How does a protein grip a surface where greasy side chains sit right beside charged ones? Covering the hydrophobic groups releases ordered water, but covering a charge costs energy unless something replaces that water. This is the problem posed by our target, a bacterial GrpB family protein, at a site made of helices, strands and loops.

The target sequence is: MAAPRFRDCLAKPIIDILAVVRSLGELDARSDAMMALGYEPMGEFGIAGRRFFAKGGAIHRTHHIHAYELGHVEIAAHLDFRDYLRAHPGQARRYADRKARLAEQHRHDIEAYIAGKGPLVKELLESARQWRGA

Our binder is a nanobody, and it starts as: EVQLVESGGGLVQPGGSLRLSCAASDYTISNYDMGWYRQAPGKGREFVAAIYYSGSTEYADSVKGRFTISRDNSKNTVYLQMNSLRAEDTAVYYCAAYIPGLLDRLYWGQGTQVTVSS

The predicted pose of the binder on its target:
């Protein structure tokens, strides 16, 4: 899913990749291999226990990697969200449509984009958790 | 959690200059996309400037050529240099940090007042 930018929210799609690793230390030791694949290591980038990587250069990012060690709470949230949307095409369309509408309405207002999208993401996450537990 | 502390606001005459600072406490700012917003009395908060992880910058049309955003990673601080100040620049200025994730997060400082008055 594309990440918003401060001014030009969602101008281009970015592919978000979840990577689950056994050891962040071993991933850190392989920074040269990640750079050879075109991924710039960016550390935690604001989320504790994450390794964040970006590909496509500074201006035209094409891919993000969100890497977490086994057991991190973000892993379950990402997988629940993905699996729920795969199982519920109507909700996936609803989410995609909301993002597209918000990006068009708030092209230059990241705060408004986040504020409009966040409640739907939280709703879908809660639904995903309930669906998983059922 | 990201905590942001702004400083450098004050009273300045039209045509004057002021430099705002934003220090981050919990994480290295080189790991963020950072920005400045402002809010004038009775108005909504509006975008002013951004500096991205790459070092690329963006500016609102109303401040281009007058304001410069920059980052000093050795001091973990983002700056907003404001030149040729005008009365319409009077506002509370907020530093912001954007963190992409499953739920995107936008963290705000407490704000610093800038008043442009003769």
């Amino acid at each position: 899913m594309a990440a918003p930018r401060f001014r030009d929210c969602l101008a281009k799609p970015i592919i978000d990749i979840l990577a689950v690793v056994r050891s962040l230390g071993e991933l850190d030791a392989r920074s040269d291999a990640m750079m050879a694949l075109g991924y710039e290591p960016m550390g935690e980038f604001g989320i504790a226990g994450r390794r964040f990587f970006a590909k496509g250069g500074a201006i035209h990012r094409t891919h993000h990697i969100h890497a977490y060690e086994l057991g991190h709470v973000e892993i379950a949230a990402h997988l629940d969200f993905r699996d729920y949307l795969r199982a519920h095409p109507g909700q996936a369309r609803r989410y995609a449509d909301r993002k597209a509408r918000l990006a068009e309405q708030h092209r230059h207002d990241i705060e408004a984009y986040i504020a409009g999208k966040g409640p739907l993401v939280k709703e879908l996450l809660e639904s995903a958790r309930q669906w998983r537990g059922a | 959690e990201v905590q942001l502390v702004e400083s450098g606001g004050g009273l300045v005459q039209p045509g004057g200059s002021l430099r705002l600072s934003c220090a981050a406490s919990d994480y290295t700012i080189s790991n963020y996309d950072m920005g400045w917003y402002r809010q004038a009395p009775g108005k909504g908060r509006e975008f002013v400037a951004a500096i991205y992880y790459s070092g690329s910058t963006e500016y609102a049309d109303s401040v281009k050529g007058r304001f410069t955003i920059s980052r000093d990673n050795s001091k973990n601080t983002v700056y907003l240099q404001m030149n040729s100040l005008r009365a319409e620049d009077t506002a509370v200025y907020y530093c912001a940090a954007y963190i992409p994730g499953l739920l995107d997060r936008l963290y705000w400082g407490q704000g610093t007042q800038v008043t442009v008055s003769s």

Numbering runs sequentially along each chain, not by an antibody scheme. Every structure and outcome here is computed, and none is measured.

At the outset, the binder's CDR3 loop lies against the target's helices and reaches across to the target's F45 and I47, while CDR2 and part of the framework meet the target's N-terminal stretch. Each round mutates the running best and is compared with it.

## Round 1: Y52W

As for Y52W, the binder ends up with about the same predicted binding. In CDR2, the tyrosine only grazes the target's F6, and the larger tryptophan rests against the target's A58. Nearby, the binder's Y53 gains contact with the target's R61 but loses a hydrogen bond to the backbone of the target's P41. It looks like an even trade, and we keep the starting design.

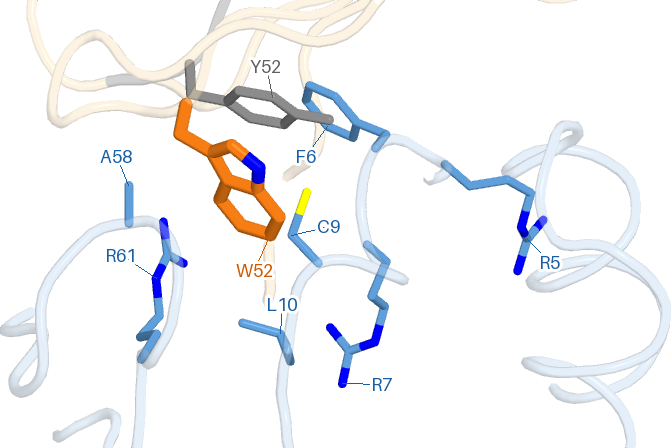
Y52W near the target's F6 and A58, with the old side chain gray, the new one orange and target residues blue. Only one of the repeated predictions is pictured each time, with dashes for its possible hydrogen bonds; the text counts only contacts that most of the models share.

## Round 2: S54W

S54W in the binder: likely a better binder than the running best. This CDR2 serine hardly reaches the target's A58, whereas tryptophan lays its ring against the target's I59. The whole pose also shifts. The binder's framework Y37 gains hydrogen bonds to the target's D109 and E111 backbone, while the binder's D33 loses its salt bridge to the target's R61. The gain may owe as much to the new pose as to the ring. We carry S54W forward.

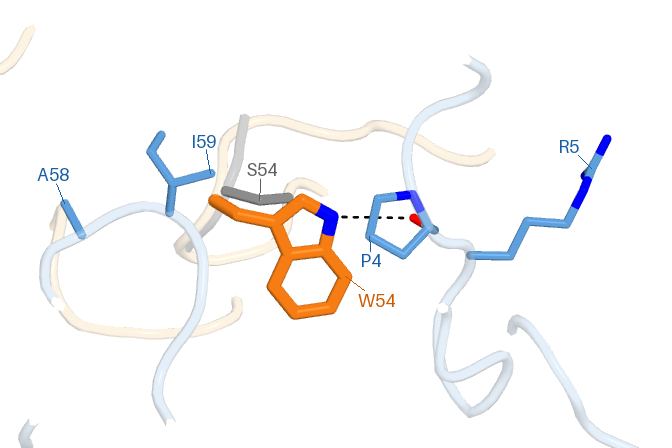
S54W near the target's A58 and I59, with the old binder laid onto the new pose.

## Round 3: Y52W+E58G+R105K

With Y52W+E58G+R105K, the binder is predicted to hold the target more tightly. Its residue 52 leaves the target's R5 and F6 to lie against H108 and I110, hydrogen-bonding to H108. Glycine at binder position 58 gives up a salt bridge to the target's R107 and most of its contact with H108, perhaps making room for that histidine. Position 105, in CDR3, stays peripheral. We cannot credit any one mutation, and all three stay.

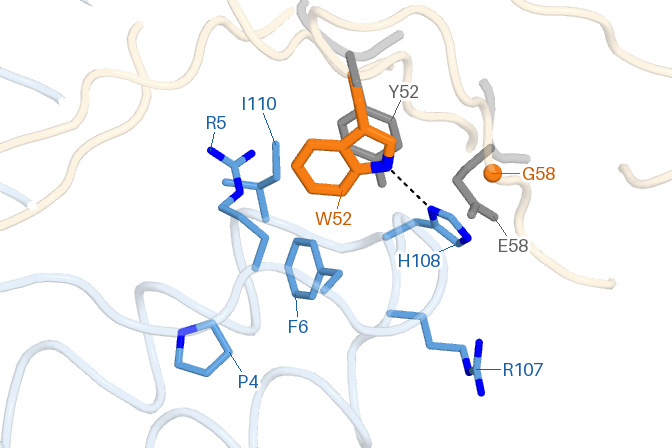
Y52W and E58G, with the target's R5, F6, R107, H108 and I110.

## Round 4: Y32E

As for Y32E, predicted binding ends up stronger. The CDR1 tyrosine leans on the target's F45. Glutamate keeps that contact, adds the target's M42 and forms a salt bridge with the target's R61. Plausibly, its methylenes suit the greasy patch while its tip answers the neighboring charge. The binder's T28 and I29 also settle onto that patch, and we keep Y32E.

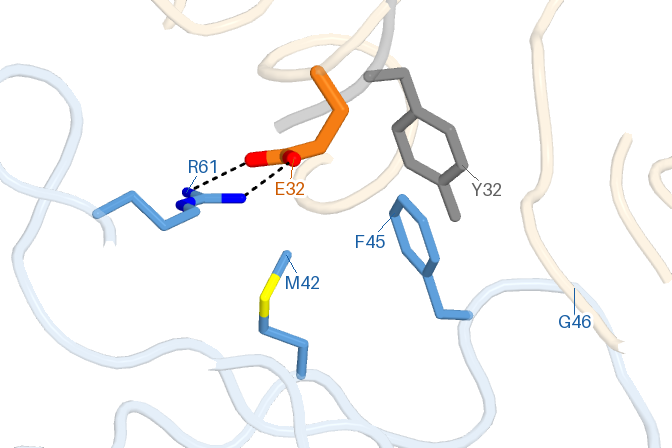
Y32E among the target's M42, F45, G46 and R61.

## Round 5: N31R

N31R in the binder: an improvement in predicted binding. The CDR1 asparagine has no lasting contact with the target, and arginine merely brushes the target's E40. Opposite charges may attract at that distance, but the contacts do not really explain the gain. N31R joins the running best.

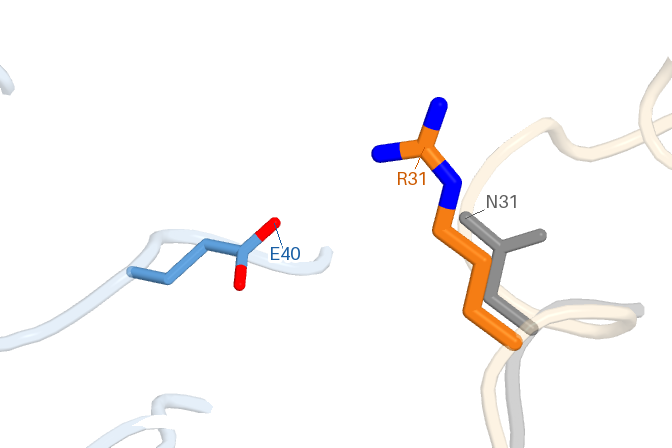
N31R beside the target's E40.

## Round 6: D26Q

With D26Q, the modelled binder holds on about as tightly. Neither side chain at this CDR1 position engages the target consistently, which is probably why removing the charge matters little. We keep aspartate.

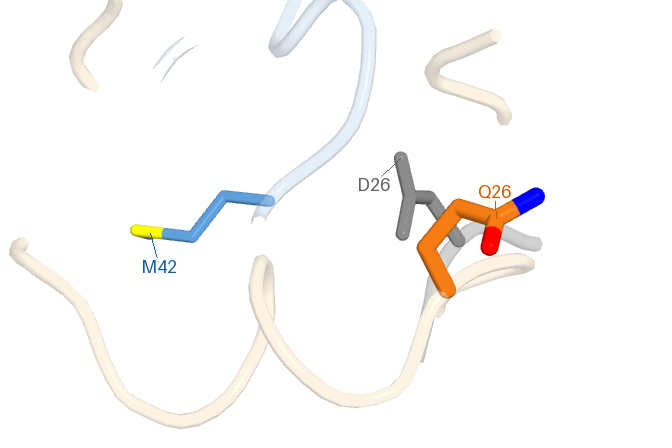
D26Q, with the target's M42.

## Round 7: L103A

As for L103A, the binder ends up with weaker predicted binding. This CDR3 leucine nestles against V121, K122 and L125 on a target helix, and alanine is too short to stay in touch. A new salt bridge from the binder's D33 to the target's R5 apparently cannot repay the lost hydrophobic contact. Leucine stays.

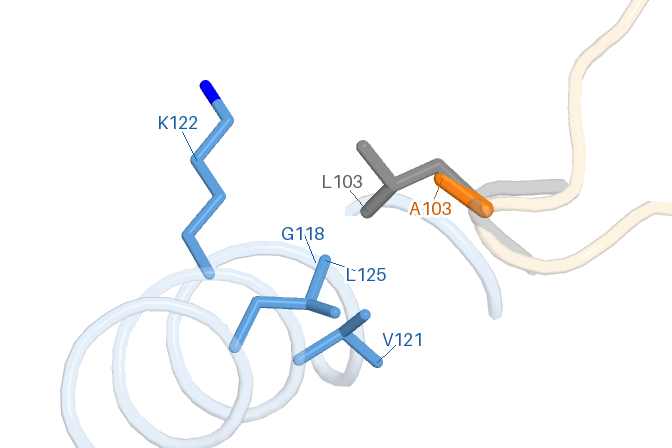
L103A facing the target's V121, K122 and L125.

## Round 8: L103K

L103K in the binder: predicted to be on par with the running best. Of leucine's partners on the target, lysine retains only L125. Set beside alanine, this suggests that a long carbon chain can do the job here, even with a charged tip that presumably stays in water. We still keep leucine.

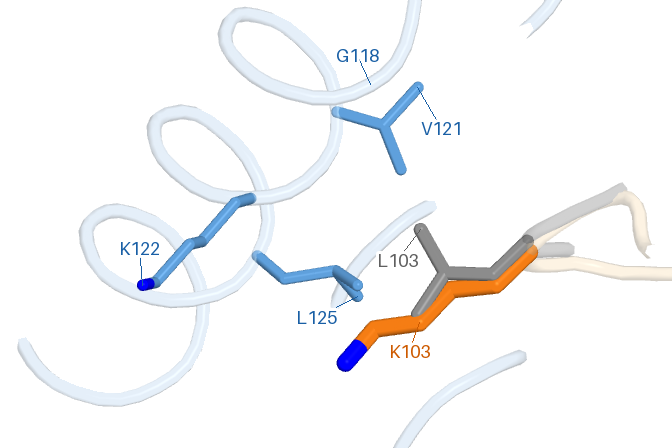
L103K facing the target's V121, K122 and L125.

## Round 9: G58D+P100G+Y107R

With G58D+P100G+Y107R, the binder is predicted to bind far less tightly. Its new aspartate hydrogen-bonds to the target's H108, but its W52 stops doing so. In CDR3, glycine preserves proline's backbone hydrogen bond to the target's R50, yet loses the ring's contact with the target's F45 and F52, and probably loosens the loop. Arginine gives up tyrosine's hydrogen bond to the backbone of the target's G46. Any of these could be costly, and we keep none.

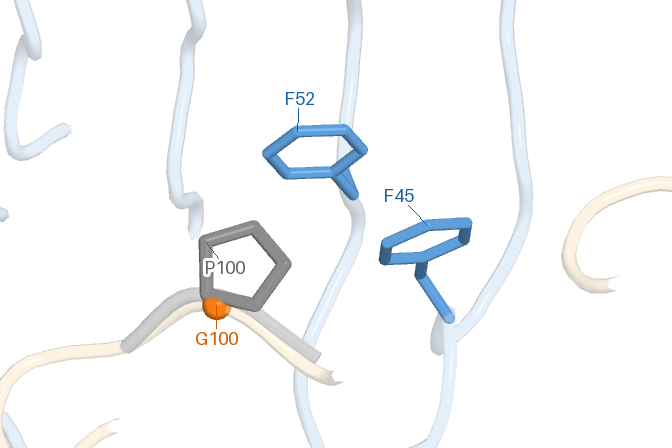
P100G beside the target's F45 and F52.

## Round 10: W54S

As for W54S, predicted binding ends up about where it was. By now the tryptophan lies against the target's R7, and the restored serine only skims the target's C9 and A58. So a mutation that helped earlier seems dispensable in this changed interface. With no gain from reverting, tryptophan remains.

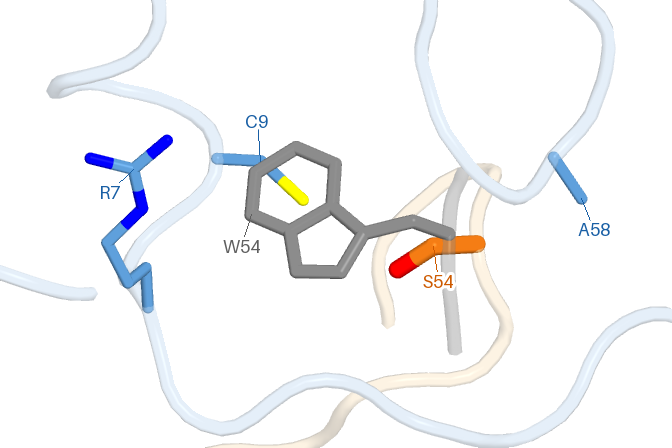
W54S near the target's R7, C9 and A58.

## Round 11: G101Q

G101Q in the binder: likely a far poorer binder than the running best. Glycine sits lightly by the target's I47 and R50, and glutamine makes fuller contact with I47, so the contacts alone do not explain the drop. Perhaps this CDR3 turn needs glycine's backbone freedom, or lacks room for a polar side chain. We retain glycine.

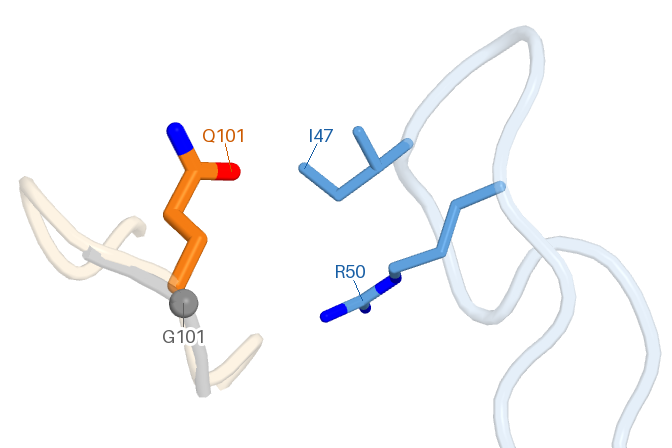
G101Q next to the target's I47 and R50.

## Round 12: L106I

With L106I, the binder is expected to bind about as tightly. Both isomers fit against the target's I110, E111 and I114, so this CDR3 position seems to tolerate moving the branch point. Leucine remains.

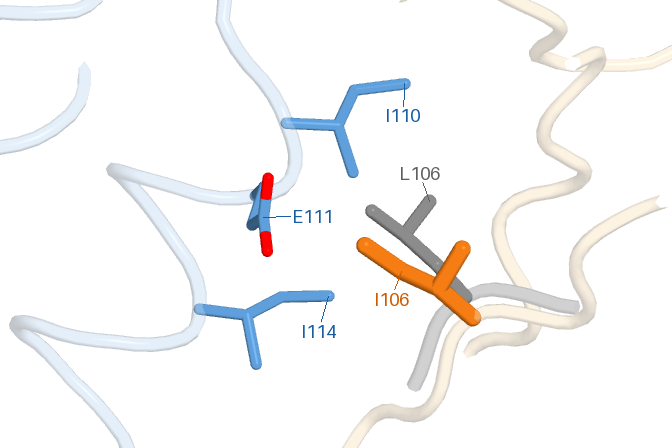
L106I against the target's I110, E111 and I114.

## Round 13: Y98I

As for Y98I, the binder ends up worse in predicted binding. At the base of CDR3, tyrosine spans the target's I110 and I114, while isoleucine reaches only I110. The binder's neighboring I99 also loses hold of the target's F45 and I47. New salt bridges elsewhere do not make up for this, suggesting that the broad ring both covers the helix and supports the loop. We keep tyrosine.

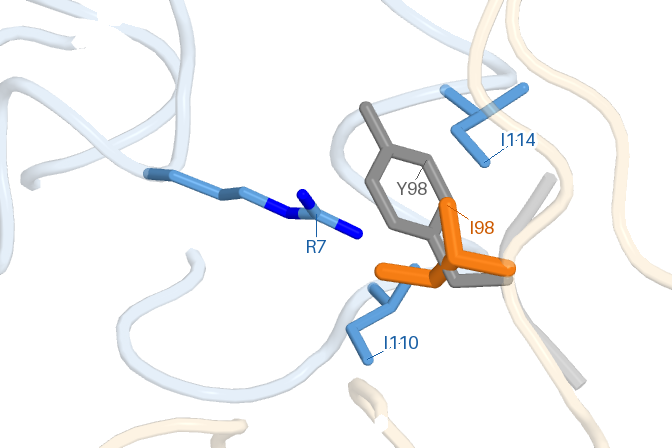
Y98I, with the target's R7, I110 and I114.

## Round 14: G58L

G58L in the binder: predicted to fall far below the running best. Leucine presses on the target's H108, which glycine scarcely meets, and the binder's W52 loses both its packing and its hydrogen bond with that histidine. A side chain here probably crowds the arrangement. That would also fit the aspartate result, though there other mutations came along. Glycine stays.

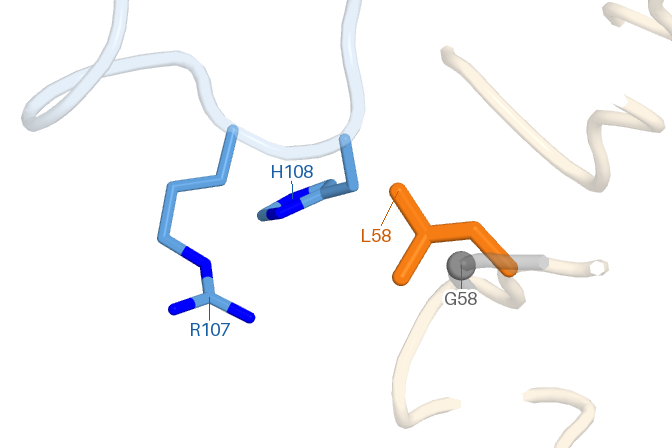
G58L beside the target's R107 and H108.

## Round 15: D104I

With D104I, the binder's predicted grip is far weaker. This CDR3 aspartate touches the target's I114 and pairs with the target's K117. Isoleucine preserves the first contact but cannot form the salt bridge, likely leaving the lysine without a partner at the interface. We keep aspartate.

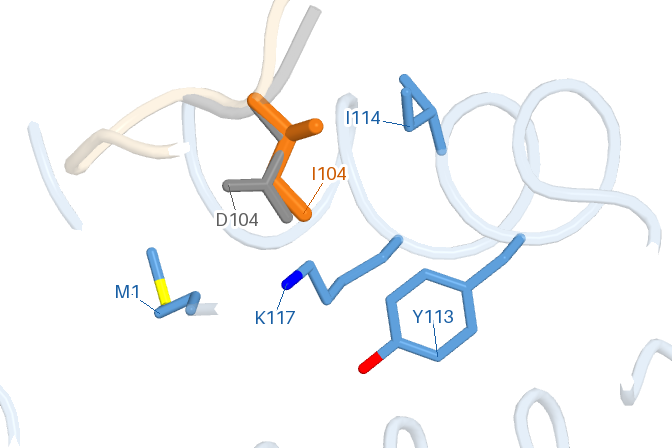
D104I near the target's Y113, I114 and K117.

## Round 16: T28L

As for T28L, the binder ends up with little change in predicted binding. Threonine in CDR1 rests on the target's M42 and F45, whereas leucine leaves them and just grazes the target's E40. Those threonine contacts seem to contribute little, but leucine offers no advantage and is dropped.

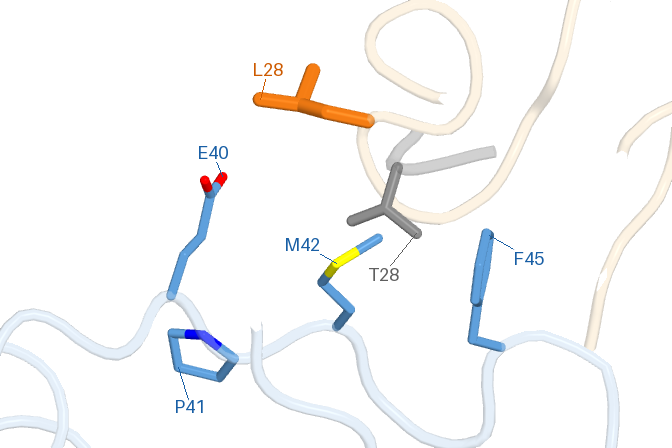
T28L near the target's E40, M42 and F45.

## Round 17: W52F

W52F in the binder: likely a stronger binder than the running best. Phenylalanine keeps tryptophan's contacts with the target's H108 and I110, while giving up the target's F6 and the hydrogen bond to H108. That bond is apparently not essential. The smaller ring may simply fit more comfortably, though the contacts do not show why. We adopt W52F.

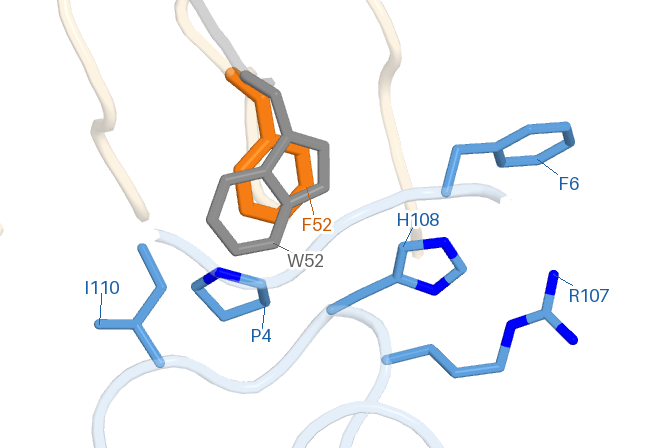
W52F, with the target's F6, H108 and I110.

## Round 18: D104I

With D104I, now alongside W52F, the binder is again predicted to bind far less tightly. Isoleucine adds the target's Y113 to its contact with I114, but the salt bridge to K117 is gone. The binder's Y37 also loses hydrogen bonds to the target's D109 and nearby backbone, while gaining one to E111. Extra hydrophobic contact seems a poor substitute for the charge pair, and aspartate stays.

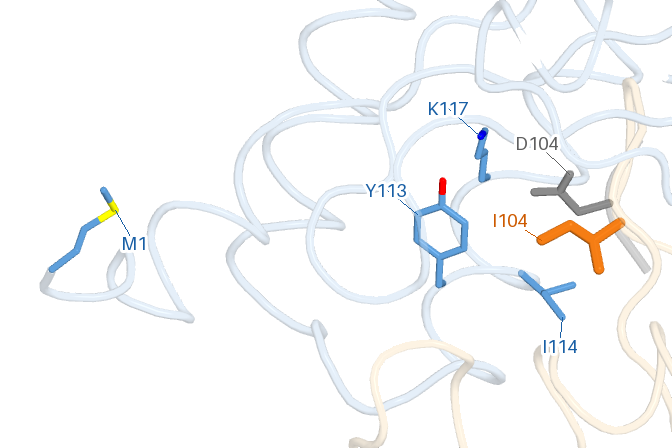
D104I, with the target's Y113, I114 and K117.

## What this target wants

The best design overall comes from round 17 and carries N31R+Y32E+Y52F+S54W+E58G+R105K relative to the start. Its modelled interface is confident, and its predicted binding is far better than the starting design's.

Its sequence is: EVQLVESGGGLVQPGGSLRLSCAASDYTISREDMGWYRQAPGKGREFVAAIFYWGSTGYADSVKGRFTISRDNSKNTVYLQMNSLRAEDTAVYYCAAYIPGLLDKLYWGQGTQVTVSS

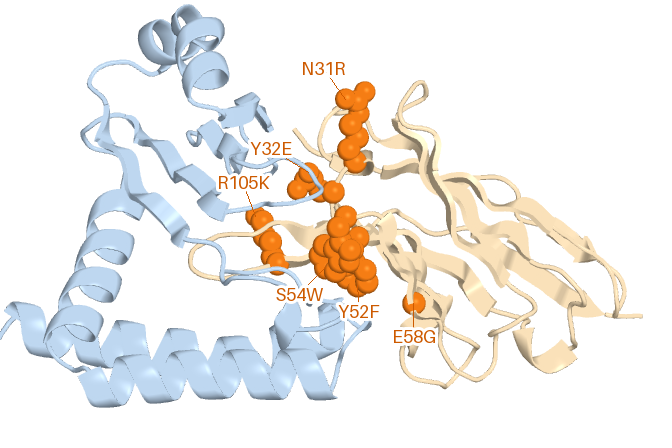
The final complex, with the target pale blue, the binder pale orange and side chains that differ from the start as orange spheres.

The predictions favor a mostly hydrophobic CDR3 with a well-placed charge. On the binder, that means a broad ring at 98 over the target's I110 and I114, a long side chain at 103 reaching the target's L125, and leucine or isoleucine at 106. Above all, they favor aspartate at 104, facing the target's K117. The binder's I99, P100 and L102 also fill out the modelled interface, as do its framework Y37 and R45 near the target's E111, though none is tested alone.

Around that core, the models prefer glutamate at binder position 32, opposite the target's R61, and phenylalanine at 52, against the target's H108 and I110. Arginine at 31 helps for less obvious reasons, while binder positions 26, 28 and, in the later interface, 54 tolerate the changes tried.

What they disfavor is shrinking the binder's 98 or 103, replacing the charge at 104 with a hydrophobic group, or adding bulk at glycines 58 and 101. On this surface, predicted binding seems to depend on covering the greasy patches, pairing the charges beside them, and leaving room where the fit is close.